Student: The target is a pentapeptide repeat-containing protein from a Chloroflexota bacterium. Its site is a surface of loops, faced by a 70-residue minibinder with two helices.

Target sequence: MIDSKKIIYKGKKAVDEWITNHPDQRLDLSNLRFDKYDFKGWRLSRSIFNNASFIDCNFSEADISEISALNTNFSGCDFNNASLNRSNFSGSNCTGADFTNAWLYRCNFSGADLSNANFHLATTHKVKWPNDIILK

Starting binder: MVWTKEDMEEYLAEMHKAHKRYSKQAKKVDNNPNPSEEDLKELASLWRNLERMMDKYDRQRELRAEALRQ

In silico complex, binder last:
Amino acid sequence: MIDSKKIIYKGKKAVDEWITNHPDQRLDLSNLRFDKYDFKGWRLSRSIFNNASFIDCNFSEADISEISALNTNFSGCDFNNASLNRSNFSGSNCTGADFTNAWLYRCNFSGADLSNANFHLATTHKVKWPNDIILK
Amino acid sequence: MVWTKEDMEEYLAEMHKAHKRYSKQAKKVDNNPNPSEEDLKELASLWRNLERMMDKYDRQRELRAEALRQ
């Protein structure tokens, strides 16, 4: 497997090219840290985000479907109109994230912190929600 | 019948288009305090189509994963 961590810093075109040329590999962004970066409309599907930090980043209109984002910090992120279907956000910090109009089909948010997150018009069918203690 | 990797990618692209159509109509309906019956019916139709596509894609992911284990 080729070390993909440096590709993200070369920009969207480099990422697109890398994904096209490595169809059987996953882009590895694990343990990286981004503050207020603009990933609007980027193609990052199937990427590995585990233990990374994306504070106040813009993922609007991005394809981040089928990602692994275990214990990842997405606080304050903009996911407006993003495709996140089947992504795993287990244990992630999504506080204040904006999922307006996002495609969240079959996302896993187990153990995630969704405080103040916005799900207006999001497609949440078959989402696994964080520790949903059924208090009646 | 198990889809190839290319079949999966093509279908996923079509699903993205279907989700975009649904989301646009959902926003149109949400922005209108008195949505027409026609707009509400179209929204329901777009959702049913998207749901059908998502279920089919899920089934093919399962079939493909099983085939690759053999």
């Amino acid at each position: 497997m080729i070390d993909s961590k440096k590709i993200i810093y070369k920009g969207k075109k480099a990422v697109d090219e890398w994904i096209t040329n490595h169809p059987d590999q996953r882009l590895d962004l694990s343990n990286l840290r981004f503050d207020k970066y603009d990933f609007k409309g980027w193609r990052l599907s199937r990427s590995i985000f585990n233990n990374a930090s994306f504070i106040d980043c813009n993922f609007s209109e991005a394809d981040i479907s089928e990602i692994s984002a275990l214990n990842t910090n997405f606080s304050g992120c903009d996911f407006n109109n993003a495709s996140l279907n089947r992504s795993n956000f287990s244990g992630s910090n999504c506080t204040g994230a904006d999922f307006t109009n996002a495609w969240l089909y079959r996302c896993n948010f187990s153990g995630a912190d969704l405080s103040n997150a916005n799900f207006h018009l999001a497609t949440t069918h078959k989402v696994k929600w964080p520790n949903d203690i059924i208090l009646k | 019948m198990v889809w190839t990797k290319e079949d999966m990618e093509e279908y996923l692209a079509e699903m993205h288009k279907a989700h975009k159509r649904y989301s646009k109509q959902a926003k149109k309906v949400d922005n209108n305090p008195n949505p027409s019956e026609e707009d509400l019916k179209e929204l329901a139709s777009l959702w049913r189509n998207l749901e059908r596509m998502m279920d089919k894609y899920d089934r093919q992911r399962e079939l493909r994963a099983e085939a690759l284990r053999q």

Tutor: All structures and effects on binding here are computed, with outcomes judged by an interface score rather than by experiment. Each candidate is made from the template, the best design so far.

Student: What does p.His19Trp do in helix 1?

Tutor: It is superior by the score and becomes the template. His19 lies against target Trp103 and hydrogen-bonds to target Thr123. Tryptophan keeps only the Trp103 contact, where its broader ring may fit better. Binder His16 also gains a hydrogen bond to target Ser83.

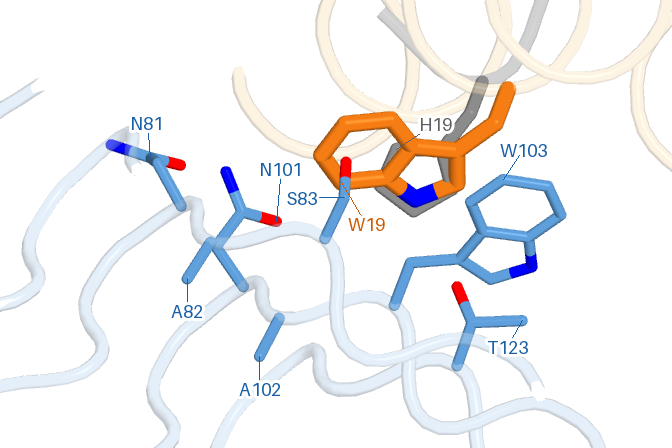
Mutation p.His19Trp near target Trp103 and Thr123, with the old side chain gray, the new one orange and target residues blue. In every panel, a dashed line is a polar contact in that particular model; the text counts only contacts that most of the models share.

Student: And p.Leu50Ala with p.Glu51Asn in helix 2?

Tutor: That pair is far inferior by the score. In the template, Glu51 rests on target His125 and Leu50 has no consistent partner. The candidate cannot be placed reliably, so the cause stays unclear.

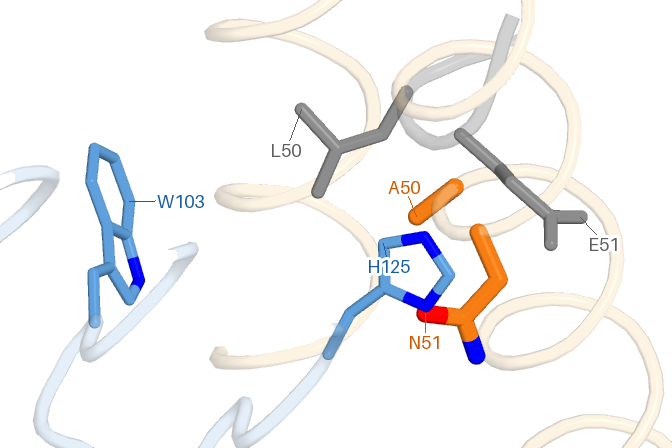
Mutations p.Glu51Asn and p.Leu50Ala with target Trp103 and His125.

Student: What about p.Trp19His, p.Arg21Lys, p.Ala26Lys and p.Asn32Asp?

Tutor: By the score they are far inferior, and no dependable binding arrangement emerges. Of these helix 1 and loop positions, only Trp19 has a regular partner, target Trp103. Shrinking that ring may contribute, but the mutations are not separated.

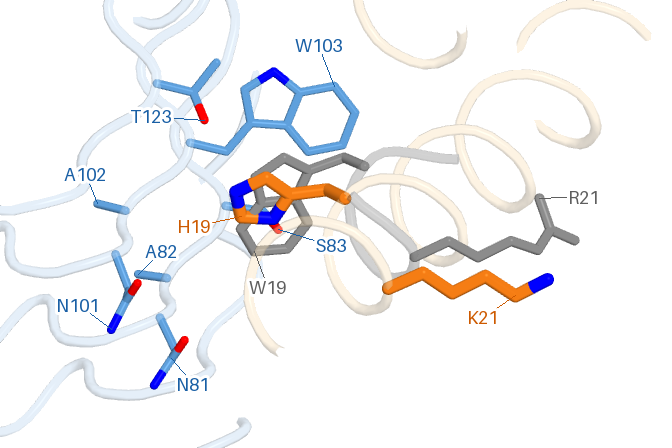
Mutations p.Trp19His and p.Arg21Lys with target Trp103 and Thr123.

Student: How do p.Ala26Lys, p.Asp30His, p.Glu42Lys and p.Arg61Val fare?

Tutor: The score rates them superior, and all four carry forward. Unlike alanine, Lys26 reaches the target, hydrogen-bonding to the backbone of Leu121 and Ala122. Binder His30 keeps aspartate's contacts with target His120 and Leu121 and adds packing against His120. In helix 2, Val61 rests on target Arg86, removing a close pairing of positive charges, while position 42 stays out of contact. No mutation earns sole credit.

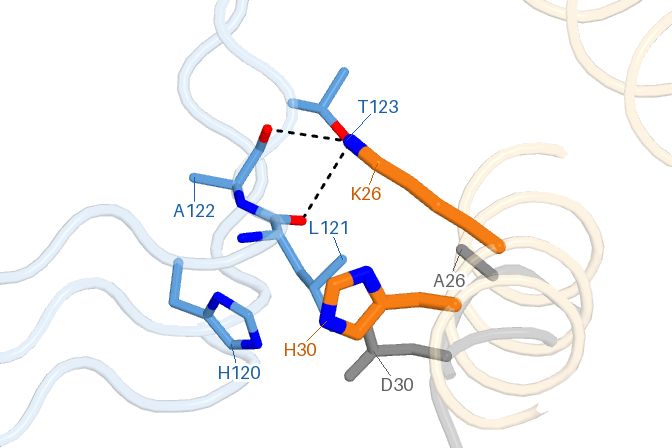
Mutations p.Asp30His and p.Ala26Lys with target His120, Leu121 and Ala122.

Student: What happens with p.His16Lys in helix 1?

Tutor: It is about level by the score, so the template stays. Lysine still touches target Trp103 and trades a hydrogen bond to target Ser83 for a salt bridge with target Asp63. Binder Trp19 loses contact with target Asn81, so gains and losses may cancel.

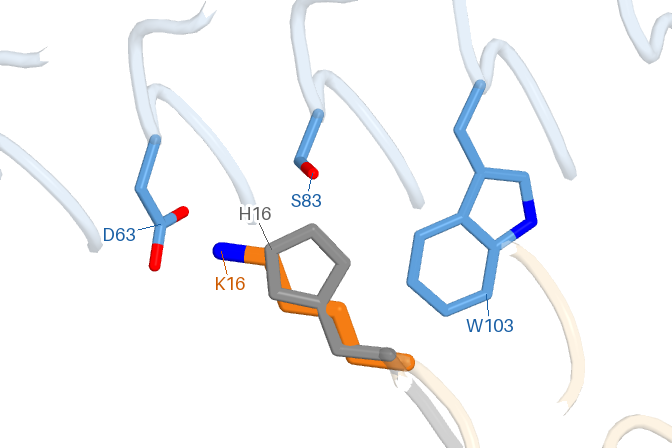
Mutation p.His16Lys with target Asp63, Ser83 and Trp103.

Student: And p.His16Lys together with p.Glu9Asp and p.Arg48Lys?

Tutor: Superior by the score, this becomes the template. In helix 1, Asp9 forms a salt bridge with target Arg46 that glutamate lacks, and Lys16 keeps only target Trp103. Position 48 in helix 2 remains unengaged. Since Lys16 alone changes little, Asp9 plausibly helps, even though salt bridges to target Asp24 and Lys126 are lost elsewhere.

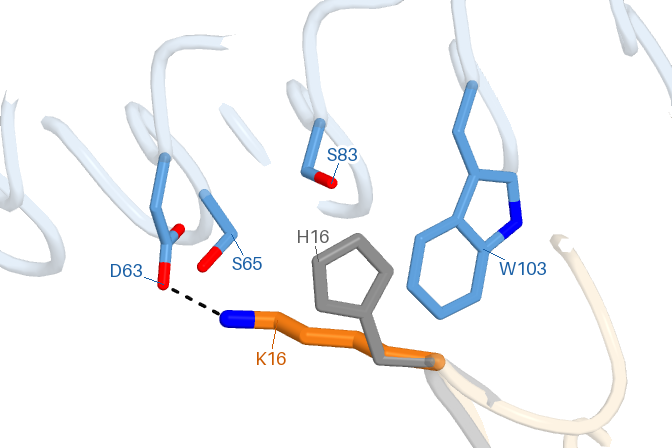
Mutation p.His16Lys with target Asp63, Ser65, Ser83 and Trp103.

Student: What does p.Trp19Phe give?

Tutor: A far inferior candidate by the score. In this template, Trp19 touches target Ala102 and Trp103 and hydrogen-bonds to target Thr123. Phenylalanine touches Trp103 and Thr123 but loses Ala102 and has no ring NH to donate. Both size and hydrogen bonding may matter.

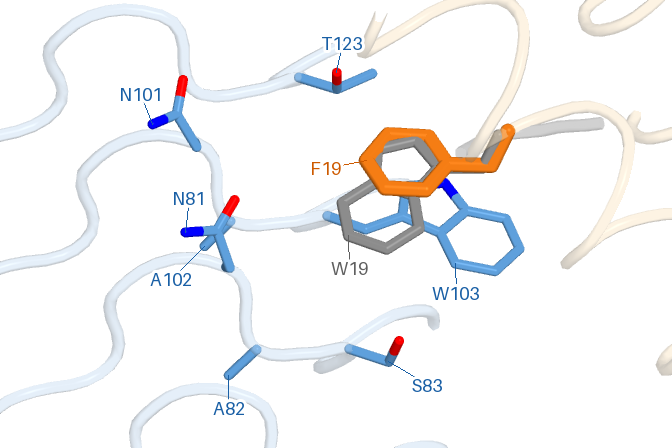
Mutation p.Trp19Phe with target Ala102, Trp103 and Thr123.

Student: How about p.Asp58Glu in helix 2?

Tutor: It comes out inferior by the score. Both acids form salt bridges with target Arg86 and Arg106, but glutamate loses the hydrogen bond to target Tyr105, and binder Tyr57 stops packing against target Glu66. The extra methylene probably disturbs the fit.

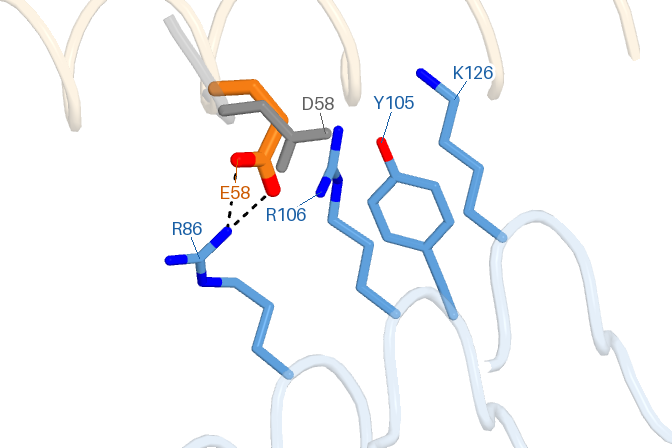
Mutation p.Asp58Glu with target Arg86, Tyr105 and Arg106.

Student: And p.Leu43Tyr with p.Glu62Ala?

Tutor: The score is essentially unchanged, and neither is kept. These helix 2 positions make no lasting target contact before or after, which may explain it, although binder His30 loses its packing against target His120.

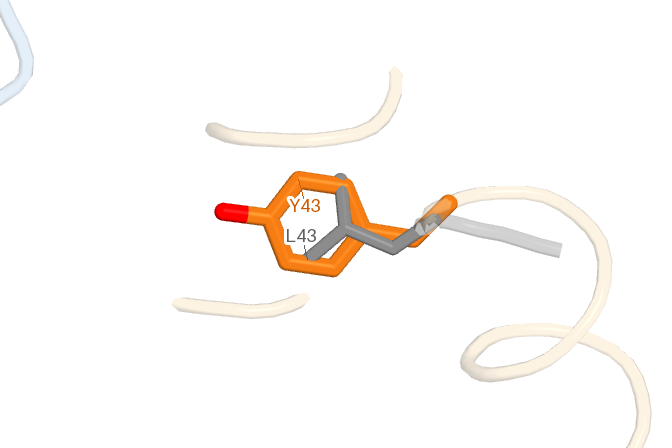
Mutation p.Leu43Tyr, with no target residue near enough to draw.

Student: What comes of p.Lys16Arg with p.Met54Gln?

Tutor: This pair is superior by the score and joins the template. Where lysine touches only target Trp103, Arg16 also meets target Asp63 and hydrogen-bonds to target Ser83 and the Glu61 backbone, as suits a broad group with several donors. In helix 2, Gln54 stays against target Tyr105 and exchanges methionine's packing on Trp103 for a hydrogen bond. Either mutation could drive the gain.

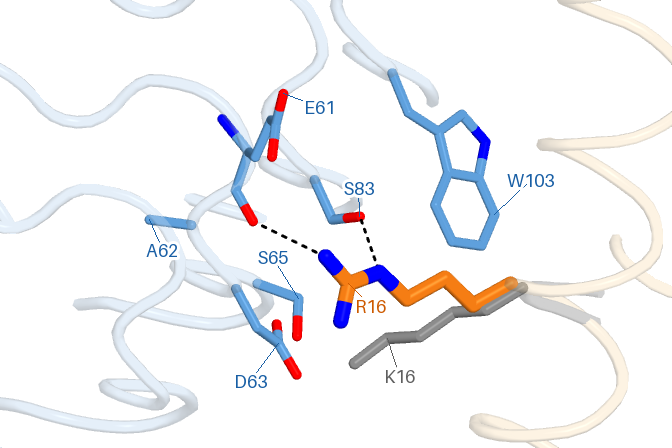
Mutation p.Lys16Arg with target Glu61, Asp63, Ser83 and Trp103.

Student: What about p.Leu12Asn, p.Tyr22Thr, p.Lys26Trp and p.Leu50Trp?

Tutor: They prove far inferior by the score, with no trustworthy placement. Binder Leu12, Tyr22 and Leu50 only graze the target, whereas Lys26 hydrogen-bonds to its backbone at Leu121 and Ala122. Losing those bonds or adding bulky rings might hurt, but that is conjecture.

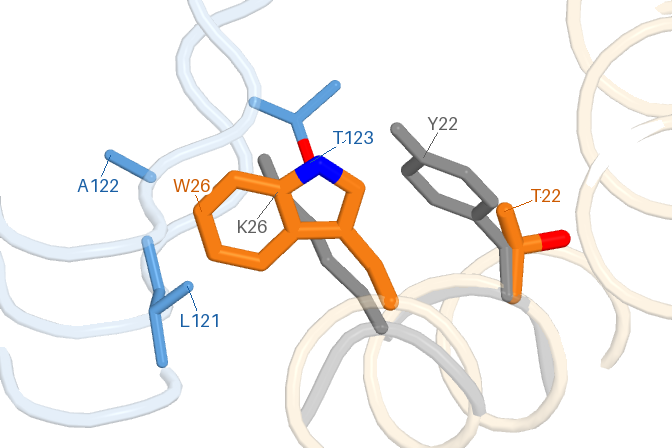
Mutations p.Lys26Trp and p.Tyr22Thr, laid onto the template's pose, with target Leu121, Ala122 and Thr123.

Student: And p.Lys26Met with p.Tyr57Asp?

Tutor: The score marks this as far inferior. Met26 still touches target Leu121, but its side chain cannot donate lysine's hydrogen bonds. In helix 2, Asp57 gives up tyrosine's contacts with target Glu66 for a salt bridge to target Arg86 and a hydrogen bond to target Tyr105. Binder Arg16 also loses contacts, and the new ones apparently do not compensate.

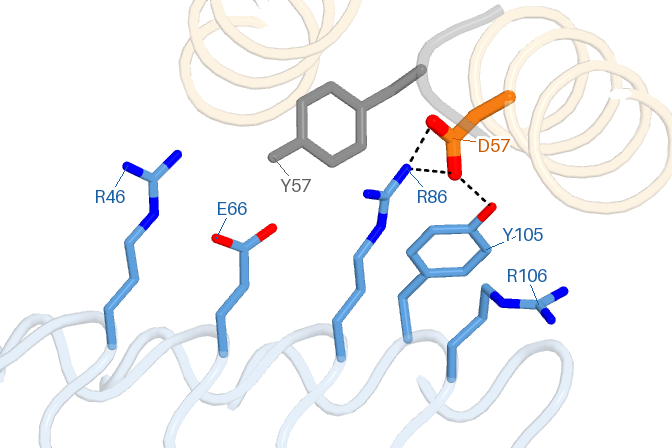
Mutation p.Tyr57Asp with target Glu66, Arg86 and Tyr105.

Student: How do p.Arg16Trp, p.Gln54Tyr and p.Asp58Gln compare?

Tutor: They are far inferior by the score, and the binder's position is uncertain. Large rings replace two hydrogen-bonding side chains, and the charge facing target Arg86 and Arg106 disappears. Any of these could be responsible.

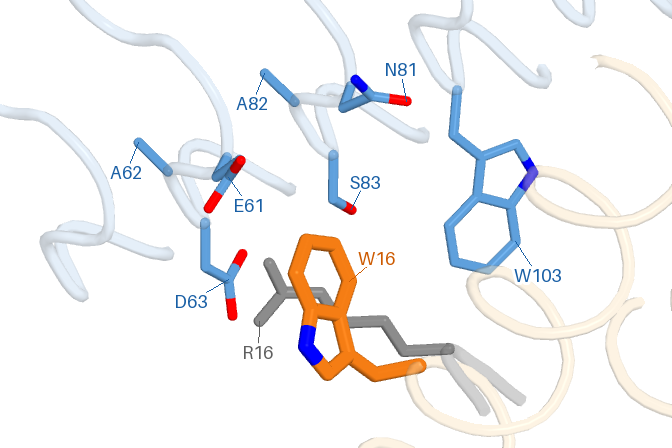
Mutation p.Arg16Trp with target Glu61, Asp63, Ser83 and Trp103.

Student: What of p.Arg16Leu, p.Lys26Arg, p.His30Arg and p.Val61Thr?

Tutor: By the score, this set is far inferior. Leu16 retains only target Trp103, Arg26 misses the backbone of target Ala122, and Arg30 loses target His120. Binder Thr61 adds a hydrogen bond to target Arg86, seemingly too little to offset the losses along helix 1.

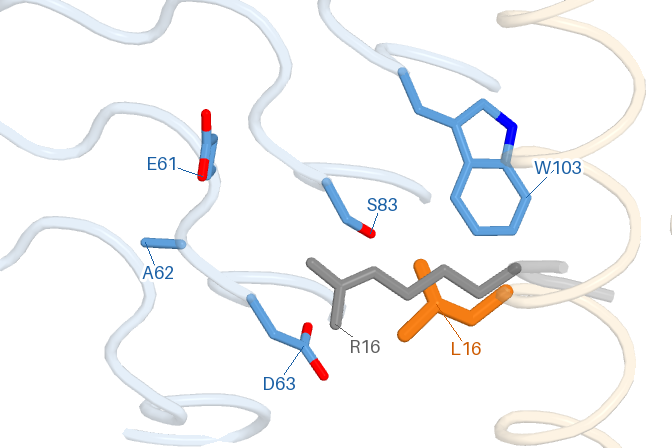
Mutation p.Arg16Leu with target Glu61, Ser83 and Trp103.

Student: And p.Arg16Lys, p.Trp19His, p.Glu51Lys and p.Gln54Met?

Tutor: The result is far inferior by the score. Lys16 merely brushes the target, His19 keeps target Trp103 and Thr123 but loses Asn81 and Ala102, and binder Met54 lacks the hydrogen bond to Trp103. Binder position 51, previously unengaged, just skims target His125. Three mutations undo changes from earlier improvements, which probably explains much of the drop.

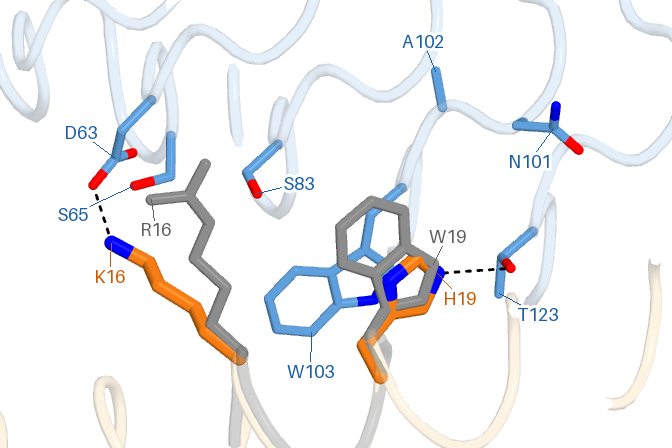
Mutations p.Trp19His and p.Arg16Lys with target Asp63, Trp103 and Thr123.

Student: What do p.Arg16Tyr and p.Lys27Leu do?

Tutor: They leave the candidate inferior by the score. Tyr16 lies against target Ser83 and Trp103 without arginine's hydrogen bonds. In helix 1, Lys27 hydrogen-bonds to target Asn81 and touches target Asn101, whereas leucine hardly reaches target Leu121. Lost polar contacts are a likely cause.

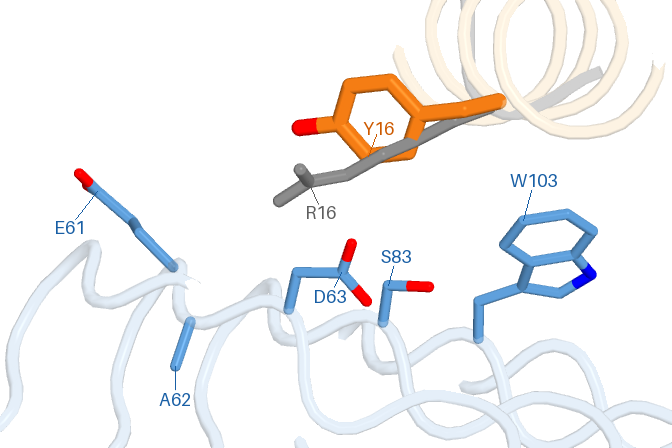
Mutation p.Arg16Tyr with target Glu61, Ser83 and Trp103.

Student: Which design is best overall?

Tutor: The template carrying p.Glu9Asp, p.His16Arg, p.His19Trp, p.Ala26Lys, p.Asp30His, p.Glu42Lys, p.Arg48Lys, p.Met54Gln and p.Arg61Val. It is far superior to the start by the score, and its interface is predicted with confidence.

Final binder: MVWTKEDMDEYLAEMRKAWKRYSKQKKKVHNNPNPSEEDLKKLASLWKNLERMQDKYDRQVELRAEALRQ

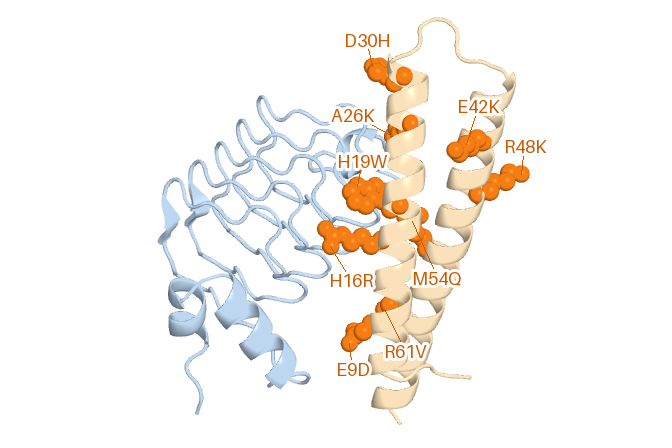
The final complex, with the target pale blue, the binder pale orange and side chains that differ from the start as orange spheres.

Student: So what does this target want from a binder?

Tutor: The predictions favor surrounding target Trp103 with binder Met15, Arg16, Trp19 and Gln54, combining packing with hydrogen bonds. Single mutations give the clearest support to tryptophan at binder position 19 and to a short acid at 58, facing target Arg86, Tyr105 and Arg106.

Grouped mutations suggest more tentatively that helix 1 benefits from Asp9 opposite target Arg46, and from Arg16, Lys26, Lys27 and His30 hydrogen-bonding to the loops. On helix 2, they favor aromatic Tyr57 and small, uncharged Val61 against target Arg86. The predictions argue against smaller rings at binder position 19, a longer acid at 58, and combinations that trade the hydrogen bonds at 16, 26 or 27 for hydrophobic bulk.